Side-chain changes in a nanobody against a phage protein from Eubacteriales

The starting design is a 124-residue nanobody (VHH), and its target is a phage protein from Eubacteriales, possibly a single domain of it. All structures and binding outcomes here come from computer prediction, not measurement.

Target sequence: MNEFAKMIYEQWSKDNDDRNVYFQKGKELHEELQEILSYKLSEKVYMEFCESCLEVEENAFIDGFAYACKCISNGKIEFGGADHE

Starting design: QVQLVESGGGLVQAGDSLRVSCAGSGFTFSDTPLGWFRQAPGKEREFVASIFRYDRKLYADSVRGRFTISRDNAESMMYLQMNSLKPEDTAVYYCAALISSYDSSGNRYSEMYWGQGTQVTVSS

This is the structural model for those sequences.
């Protein structure tokens, strides 16, 4: 399950590679930190923040995908709404 | 020993394209967050683009849609394809890597490593 979910995450990530939603707050923080920290420290913090956000995203995606698959397997979720009106 | 070496800079005209490259050695490329930064004369070094695991990418707003970051993990190379170049893109371009290590107690720590830079000059 986790290997399959990871493969789906990888493809989804490629299909959505222009997305910056998770990093906008990081950009704002980065600019504020550049005013009070050396550039070396501010750039390190920025990269660490971005990496942490992606790690959380990956884990949440994998867990959510596995949960949805479990629900489908148990007959608790239907895909599509075309069974009638 | 960690090394990052940029190449491919040069003088081009506004509207042209240019590809700069970064060769990395001394670390595992595929698991390492990598980035491009630039510094124009008299200005602070600024973020341009970064690439993370599974080729997740982030771009500065000023370059989004014009620049593309990519990498070849097998060759330990990172690239920045710069299209539709403008005079304001003139800068020294630096590659950087956020490299993680572990201390003797197993605690993770990270350091940012920088290349020496490659000059990109865009004339009007």
């Amino acid at each position: 399950m986790n290997e399959f979910a990871k493969m789906i995450y990888e493809q989804w990530s490629k299909d959505n590679d222009d997305r910056n939603v998770y990093f906008q707050k990081g950009k704002e923080l980065h600019e504020e930190l550049q005013e009070i920290l050396s550039y070396k420290l501010s750039e390190k913090v920025y990269m660490e923040f971005c990496e942490s956000c992606l790690e959380v995203e990956e884990n949440a995606f994998i867990d959510g995908f596995a949960y949805a698959c479990k629900c489908i397997s148990n007959g608790k979720i239907e895909f599509g709404g075309a069974d009638h009106e | 020993q960690v090394q990052l070496v940029e190449s491919g800079g040069g003088l081009v005209q506004a509207g042209d394209s240019l590809r700069v490259s970064c060769a990395g050695s001394g670390f595992t490329f595929s698991d390492t967050p990598l980035g491009w930064f630039r510094q124009a004369p008299g200005k602070e070094r600024e973020f341009v683009a970064s690439i993370f695991r599974y080729d997740r990418k982030l771009y500065a707003d000023s370059v989004r849609g014009r620049f593309t970051i990519s990498r070849d993990n097998a060759e330990s190379m990172m690239y920045l394809q710069m299209n539709s170049l403008k005079p304001e893109d003139t800068a020294v371009y630096y590659c950087a890597a956020l490299i993680s290590s572990y201390d003797s107690s197993g605690n993770r720590y990270s350091e940012m490593y920088w290349g020496q830079g490659t000059q990109v000059t865009v004339s009007s």

Residues are numbered sequentially along each chain, not by an antibody scheme. The nanobody lies against a mostly helical surface. Its framework residues F37, R45 and W114 cover target Y39, E43 and M47, while L98, S110 and M112 of CDR3 meet the stretch from E43 to E48. In CDR2, F52 rests on target C50, E51 and L54, and K57 reaches the target loop at D17. Each step makes one change to the working design, the best so far.

1. M112E changes a CDR3 methionine that lies against target E43, K44 and M47. Versus the working design, the variant is predicted to be the weaker binder. No reliable bound arrangement emerges, so its contacts are unknown. A likely reason is that glutamate replaces a flexible, nonpolar surface with a negative charge beside target E43. M112 stays.

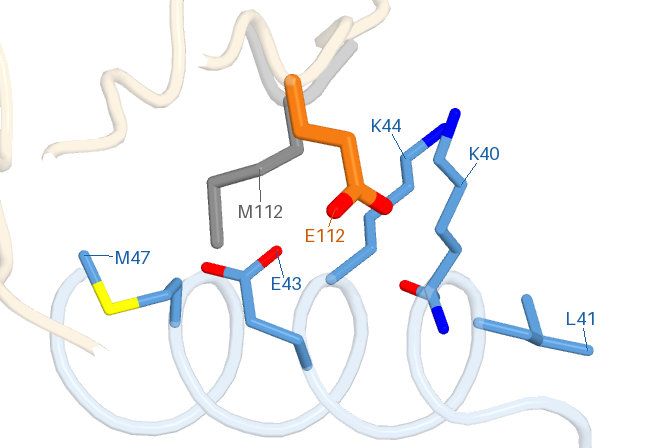
M112E beside target E43, K44 and M47, with the old side chain gray, the new one orange and target residues blue. Dashes in these pictures mark polar contacts in a single prediction; the text goes by what most predictions agree on, which may be fewer bonds.

2. L98K replaces a CDR3 leucine that touches target M47 and E48. Predicted engagement of the target is comparable to that of the working design. The lysine keeps those contacts and forms salt bridges with target E48 and E51, while binder R45 gains a hydrogen bond to target Y39. The new charge pairs may only repay the cost of drawing charged groups out of water. L98 stays.

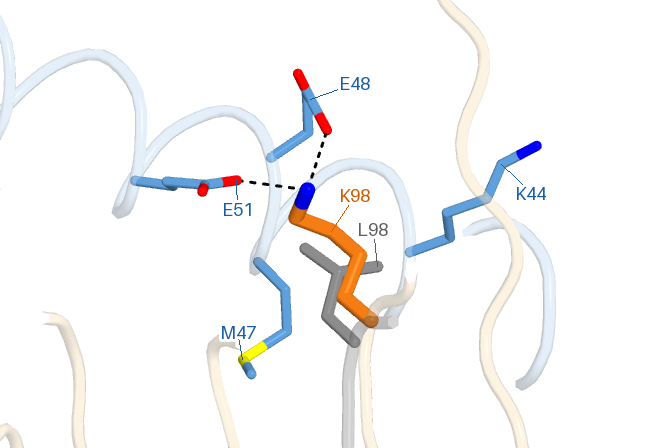
L98K with target K44, M47, E48 and E51.

3. Y59V shrinks a CDR2 tyrosine that has no consistent contact with the target. For this variant, the computed affinity holds steady. Valine makes no lasting contact either, which suggests that little depends on this side chain here. The change is not kept.

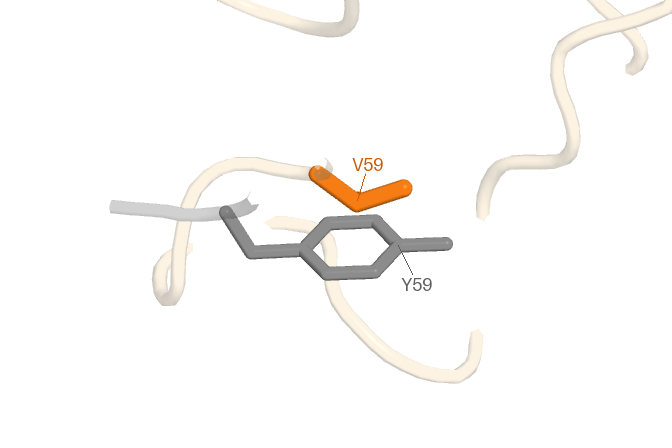
Y59V, with no target residue near enough to be drawn.

4. K57Y removes the CDR2 lysine that forms a salt bridge with target D17. In sum, predicted binding moves neither up nor down. Tyrosine rests against D17 and hydrogen bonds to it, so one way of holding the aspartate appears to substitute for another. K57 remains.

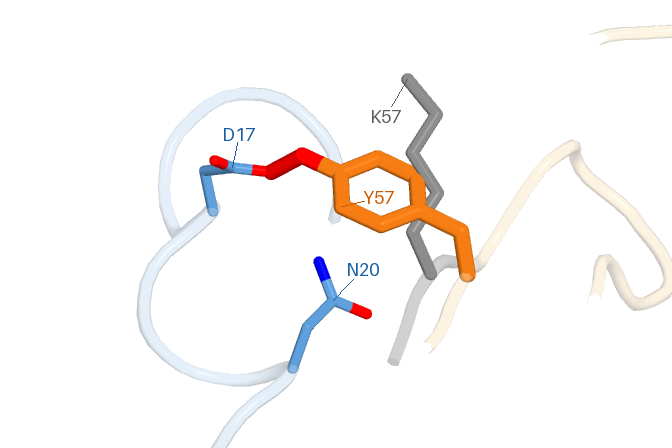
K57Y with target D17 and N20.

5. L58Y enlarges a CDR2 leucine that contacts target F23 and Y46. The variant is expected to bind about as well as the working design. The tyrosine leaves those aromatic partners and lies against target N20, apparently an even trade. L58 remains.

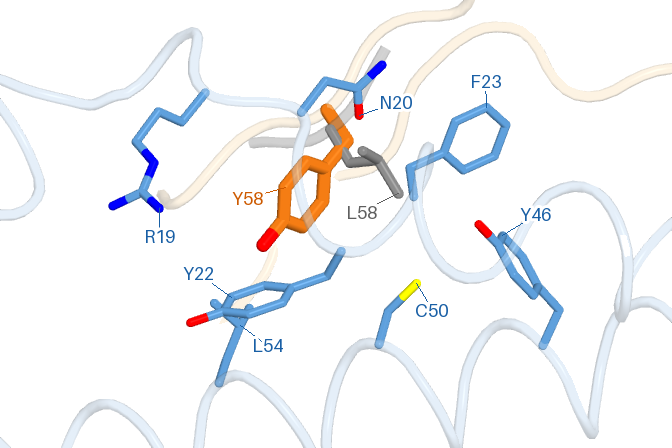
L58Y among target R19, N20, F23 and Y46.

6. R108Y replaces a CDR3 arginine that only grazes target E51. Modelled engagement of the target improves. The tyrosine has no stable target contact, and the differences appear in CDR2. Binder R56 gives up its salt bridge with target E57, settles against R19 and hydrogen bonds to the backbone of L54, while binder K57 gains a backbone-to-backbone hydrogen bond with target D17. The benefit may be indirect, as the contacts at position 108 do not explain it. R108Y joins the working design.

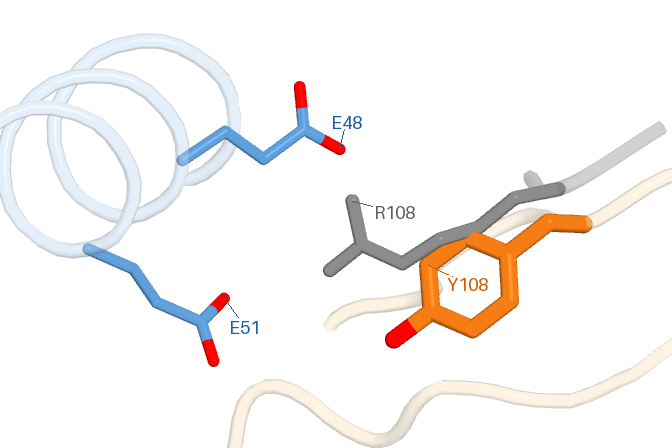
R108Y near target E48 and E51.

7. F52L trims the CDR2 phenylalanine that covers target M47, C50, E51 and L54. The predicted affinity declines. Leucine reaches only C50 and L54. Binder R53 picks up contacts with target E51, L54 and E55, but binder F47 loses H30, and binder R56 loses Y9 and R19. A broad aromatic ring probably fills this stretch of helix better than a shorter, branched side chain. The change is dropped.

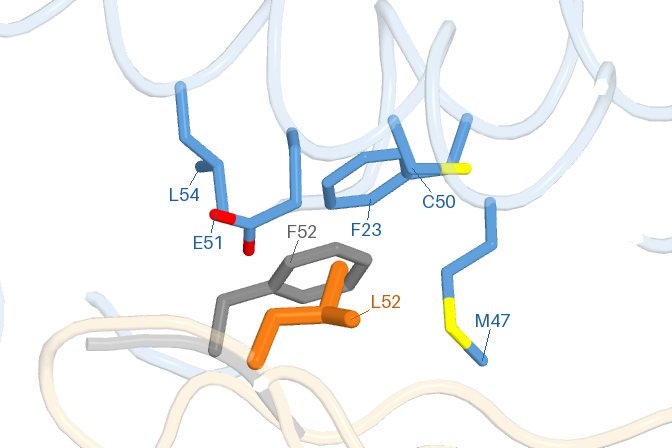
F52L with target M47, C50, E51 and L54.

8. G35H adds a side chain at a CDR1 glycine that just brushes target M47. Predicted binding moves sharply downward. Histidine presses against M47, and contacts shift across the interface. Binder Y54, R56 and S110 gain interactions with target K6, E57 and E48, respectively, but binder F47 loses H30, and R56 loses R19 and its hydrogen bond to L54. The ring may take up room that M47 needs and force the nanobody to sit differently. G35 stays.

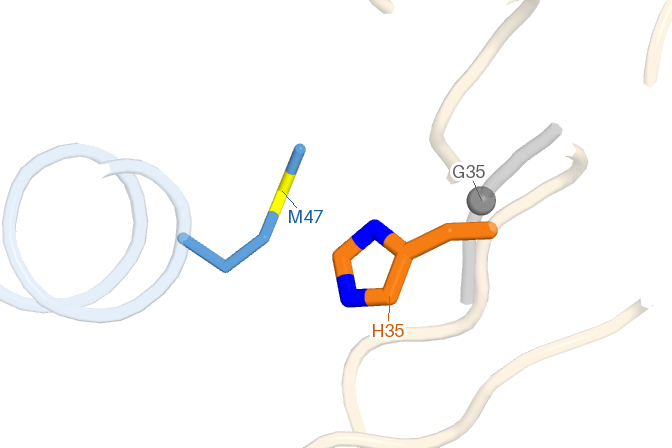
G35H beside target M47.

9. L98F puts an aromatic ring in place of the leucine on target M47 and E48. Versus the working design, the variant is predicted to be an equally good binder. Phenylalanine keeps both partners and adds target K44, while binder Y108 and S110 gain hydrogen bonds to target E48. As with lysine, extra contacts bring no clear benefit, perhaps because leucine already covers the useful surface. L98 stays.

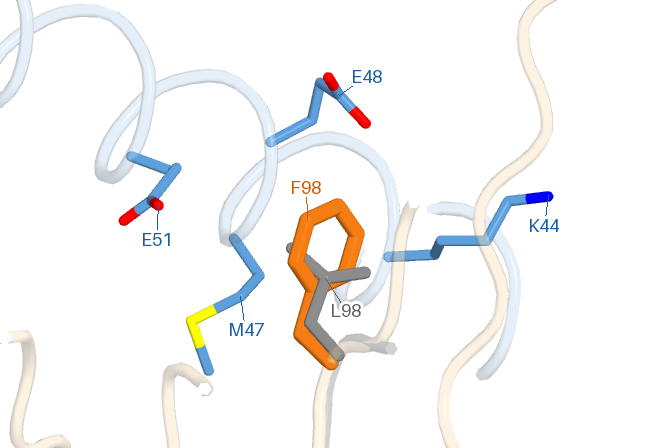
L98F with target K44, M47, E48 and E51.

10. F52Y adds a hydroxyl to the ring lying over target M47, C50, E51 and L54. Computed engagement improves relative to the working design. Tyrosine touches the same residues and shows no new hydrogen bond, so the contacts leave the gain unexplained. Together with F52L, the result suggests that this site prefers an aromatic ring, possibly with a polar tip. F52Y is carried forward.

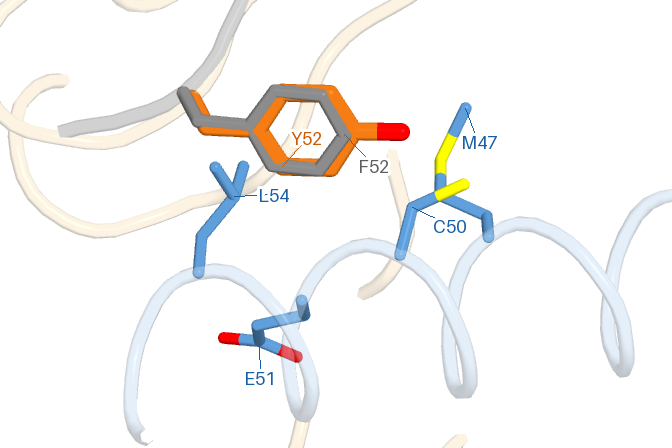
F52Y against target M47, C50, E51 and L54.

11. R56A shortens a CDR2 arginine that hydrogen bonds to target Y9 and the backbone of L54, and lies against L54 and the positively charged R19. The predicted affinity rises. Alanine still touches R19 and L54. Binder R53 gains a salt bridge with target E51, and binder Y54 gains a backbone hydrogen bond to S13 while losing its hydrogen bond to E58. Binder D61 also sits less closely against target K27. Relief of the repulsion between the arginines plausibly outweighs the lost bonds. R56A is carried forward.

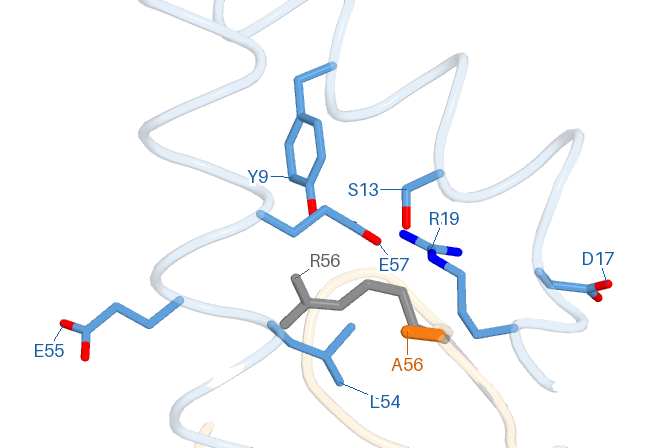
R56A among target Y9, S13, R19, L54 and E57.

12. L98W places the largest aromatic side chain where leucine contacts target M47 and E48. The direction of predicted binding is downward. Tryptophan touches E48 but loses M47, which leucine, lysine and phenylalanine all reach. It is probably too bulky to settle against the methionine. L98 is retained.

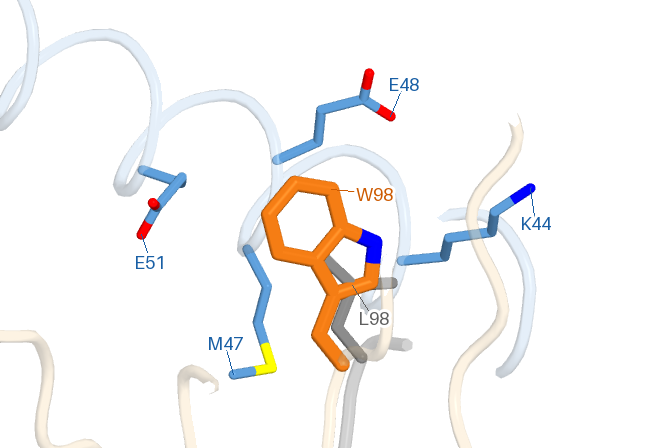
L98W with target K44, M47, E48 and E51.

13. L34A shortens a CDR1 leucine that has only a glancing contact with target M47. The variant is expected to match the working design as a binder. Alanine skims M47 in the same way, so the longer side chain seems to add little to the interface. The change is not kept.

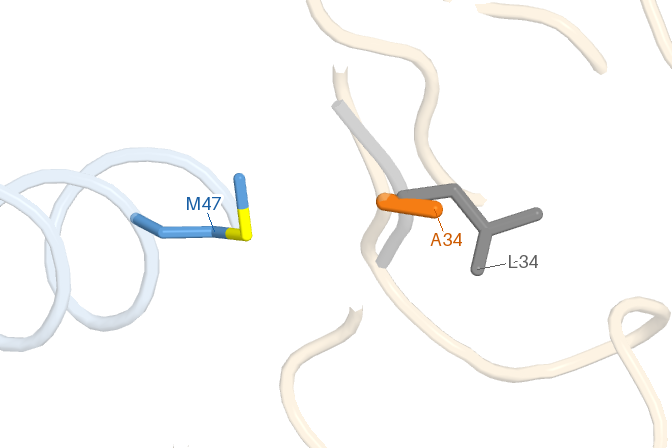
L34A near target M47.

14. Y54G removes a CDR2 tyrosine that hydrogen bonds to target K6, lies against Y9, E10 and E58, and bonds to S13 through its backbone. Modelled engagement is comparable to that of the working design. Glycine keeps only the backbone bond, while binder R53 fits more closely against target E51. The ring's contacts may be worth less than they appear, or the extra freedom of glycine may offset their loss. Y54 remains.

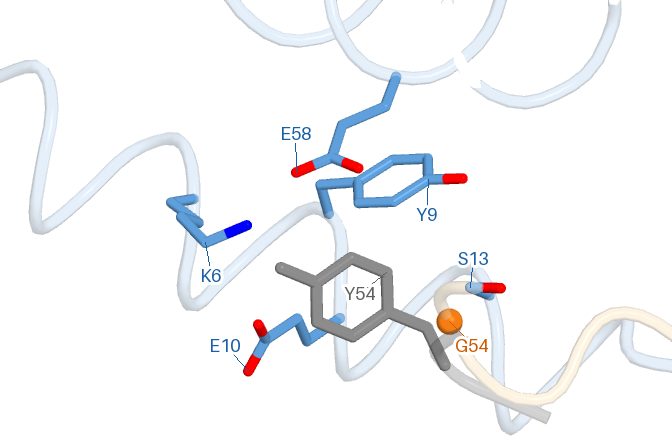
Y54G with target K6, Y9, E10, S13 and E58.

15. S110N changes a CDR3 serine that hydrogen bonds to target E48 and makes a backbone hydrogen bond with K44. The computed affinity is essentially unchanged. Asparagine preserves both bonds and adds some packing against E48, so either small polar residue seems to serve. S110 remains.

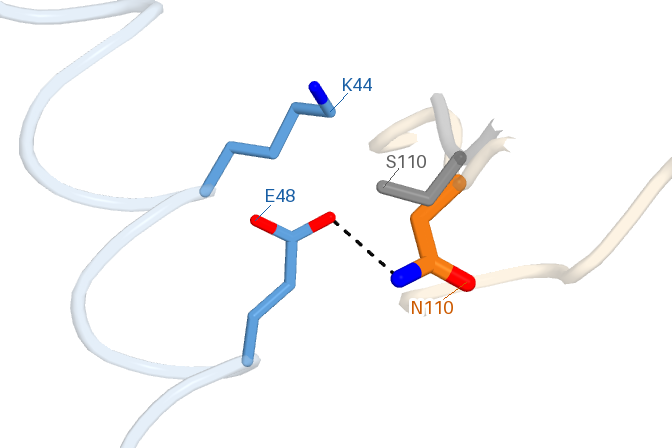
S110N with target K44 and E48.

16. R53N replaces the CDR2 arginine that forms a salt bridge with target E51. Predicted binding stays level. Asparagine loses the bridge and only brushes target S13, while binder D61 regains its packing against target K27. The bridge probably contributes little overall, as is common for charge pairs open to water. R53 remains.

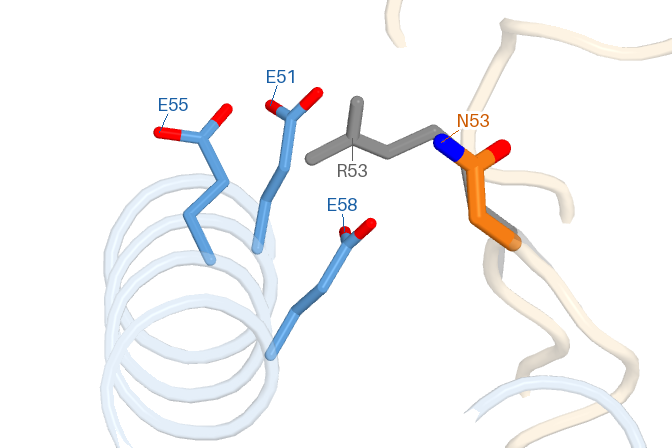
R53N near target E51, E55 and E58.

The best design carries R108Y, F52Y and R56A. It is predicted to bind far better than the starting design, and its interface is modelled with confidence.

Final design: QVQLVESGGGLVQAGDSLRVSCAGSGFTFSDTPLGWFRQAPGKEREFVASIYRYDAKLYADSVRGRFTISRDNAESMMYLQMNSLKPEDTAVYYCAALISSYDSSGNYYSEMYWGQGTQVTVSS

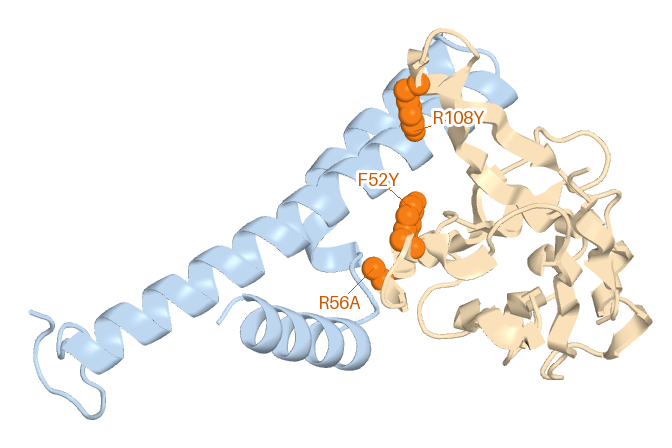
The whole final complex, with the target pale blue, the binder pale orange and the side chains that differ from the start as orange spheres.

The predictions favor a binder that covers the target helix from E43 to L54 with well-fitted, largely nonpolar side chains. Binder position 52 does best with an aromatic ring over target C50, E51 and L54, and tyrosine leads the residues tried. Around target M47, the favored arrangement is methionine at binder position 112, glycine at 35, and a side chain at 98 that still reaches M47, with leucine sufficient. Binder P33, F37, R45, F47 and W114 complete this face, while D61 and R64 pair with target K27 and D18, though none of these is varied.

Beside target R19, the predictions prefer a small, neutral residue at binder position 56. They also prefer tyrosine to arginine at 108, for reasons that remain unclear. Binder positions 34, 53, 54, 57, 58, 59 and 110 tolerate the replacements tried, and extra salt bridges or contacts do not by themselves improve predicted binding. The choices to avoid are a negative charge at 112, leucine in place of the ring at 52, a positive charge facing target R19, and bulk that crowds target M47, such as tryptophan at 98 or, above all, histidine at 35.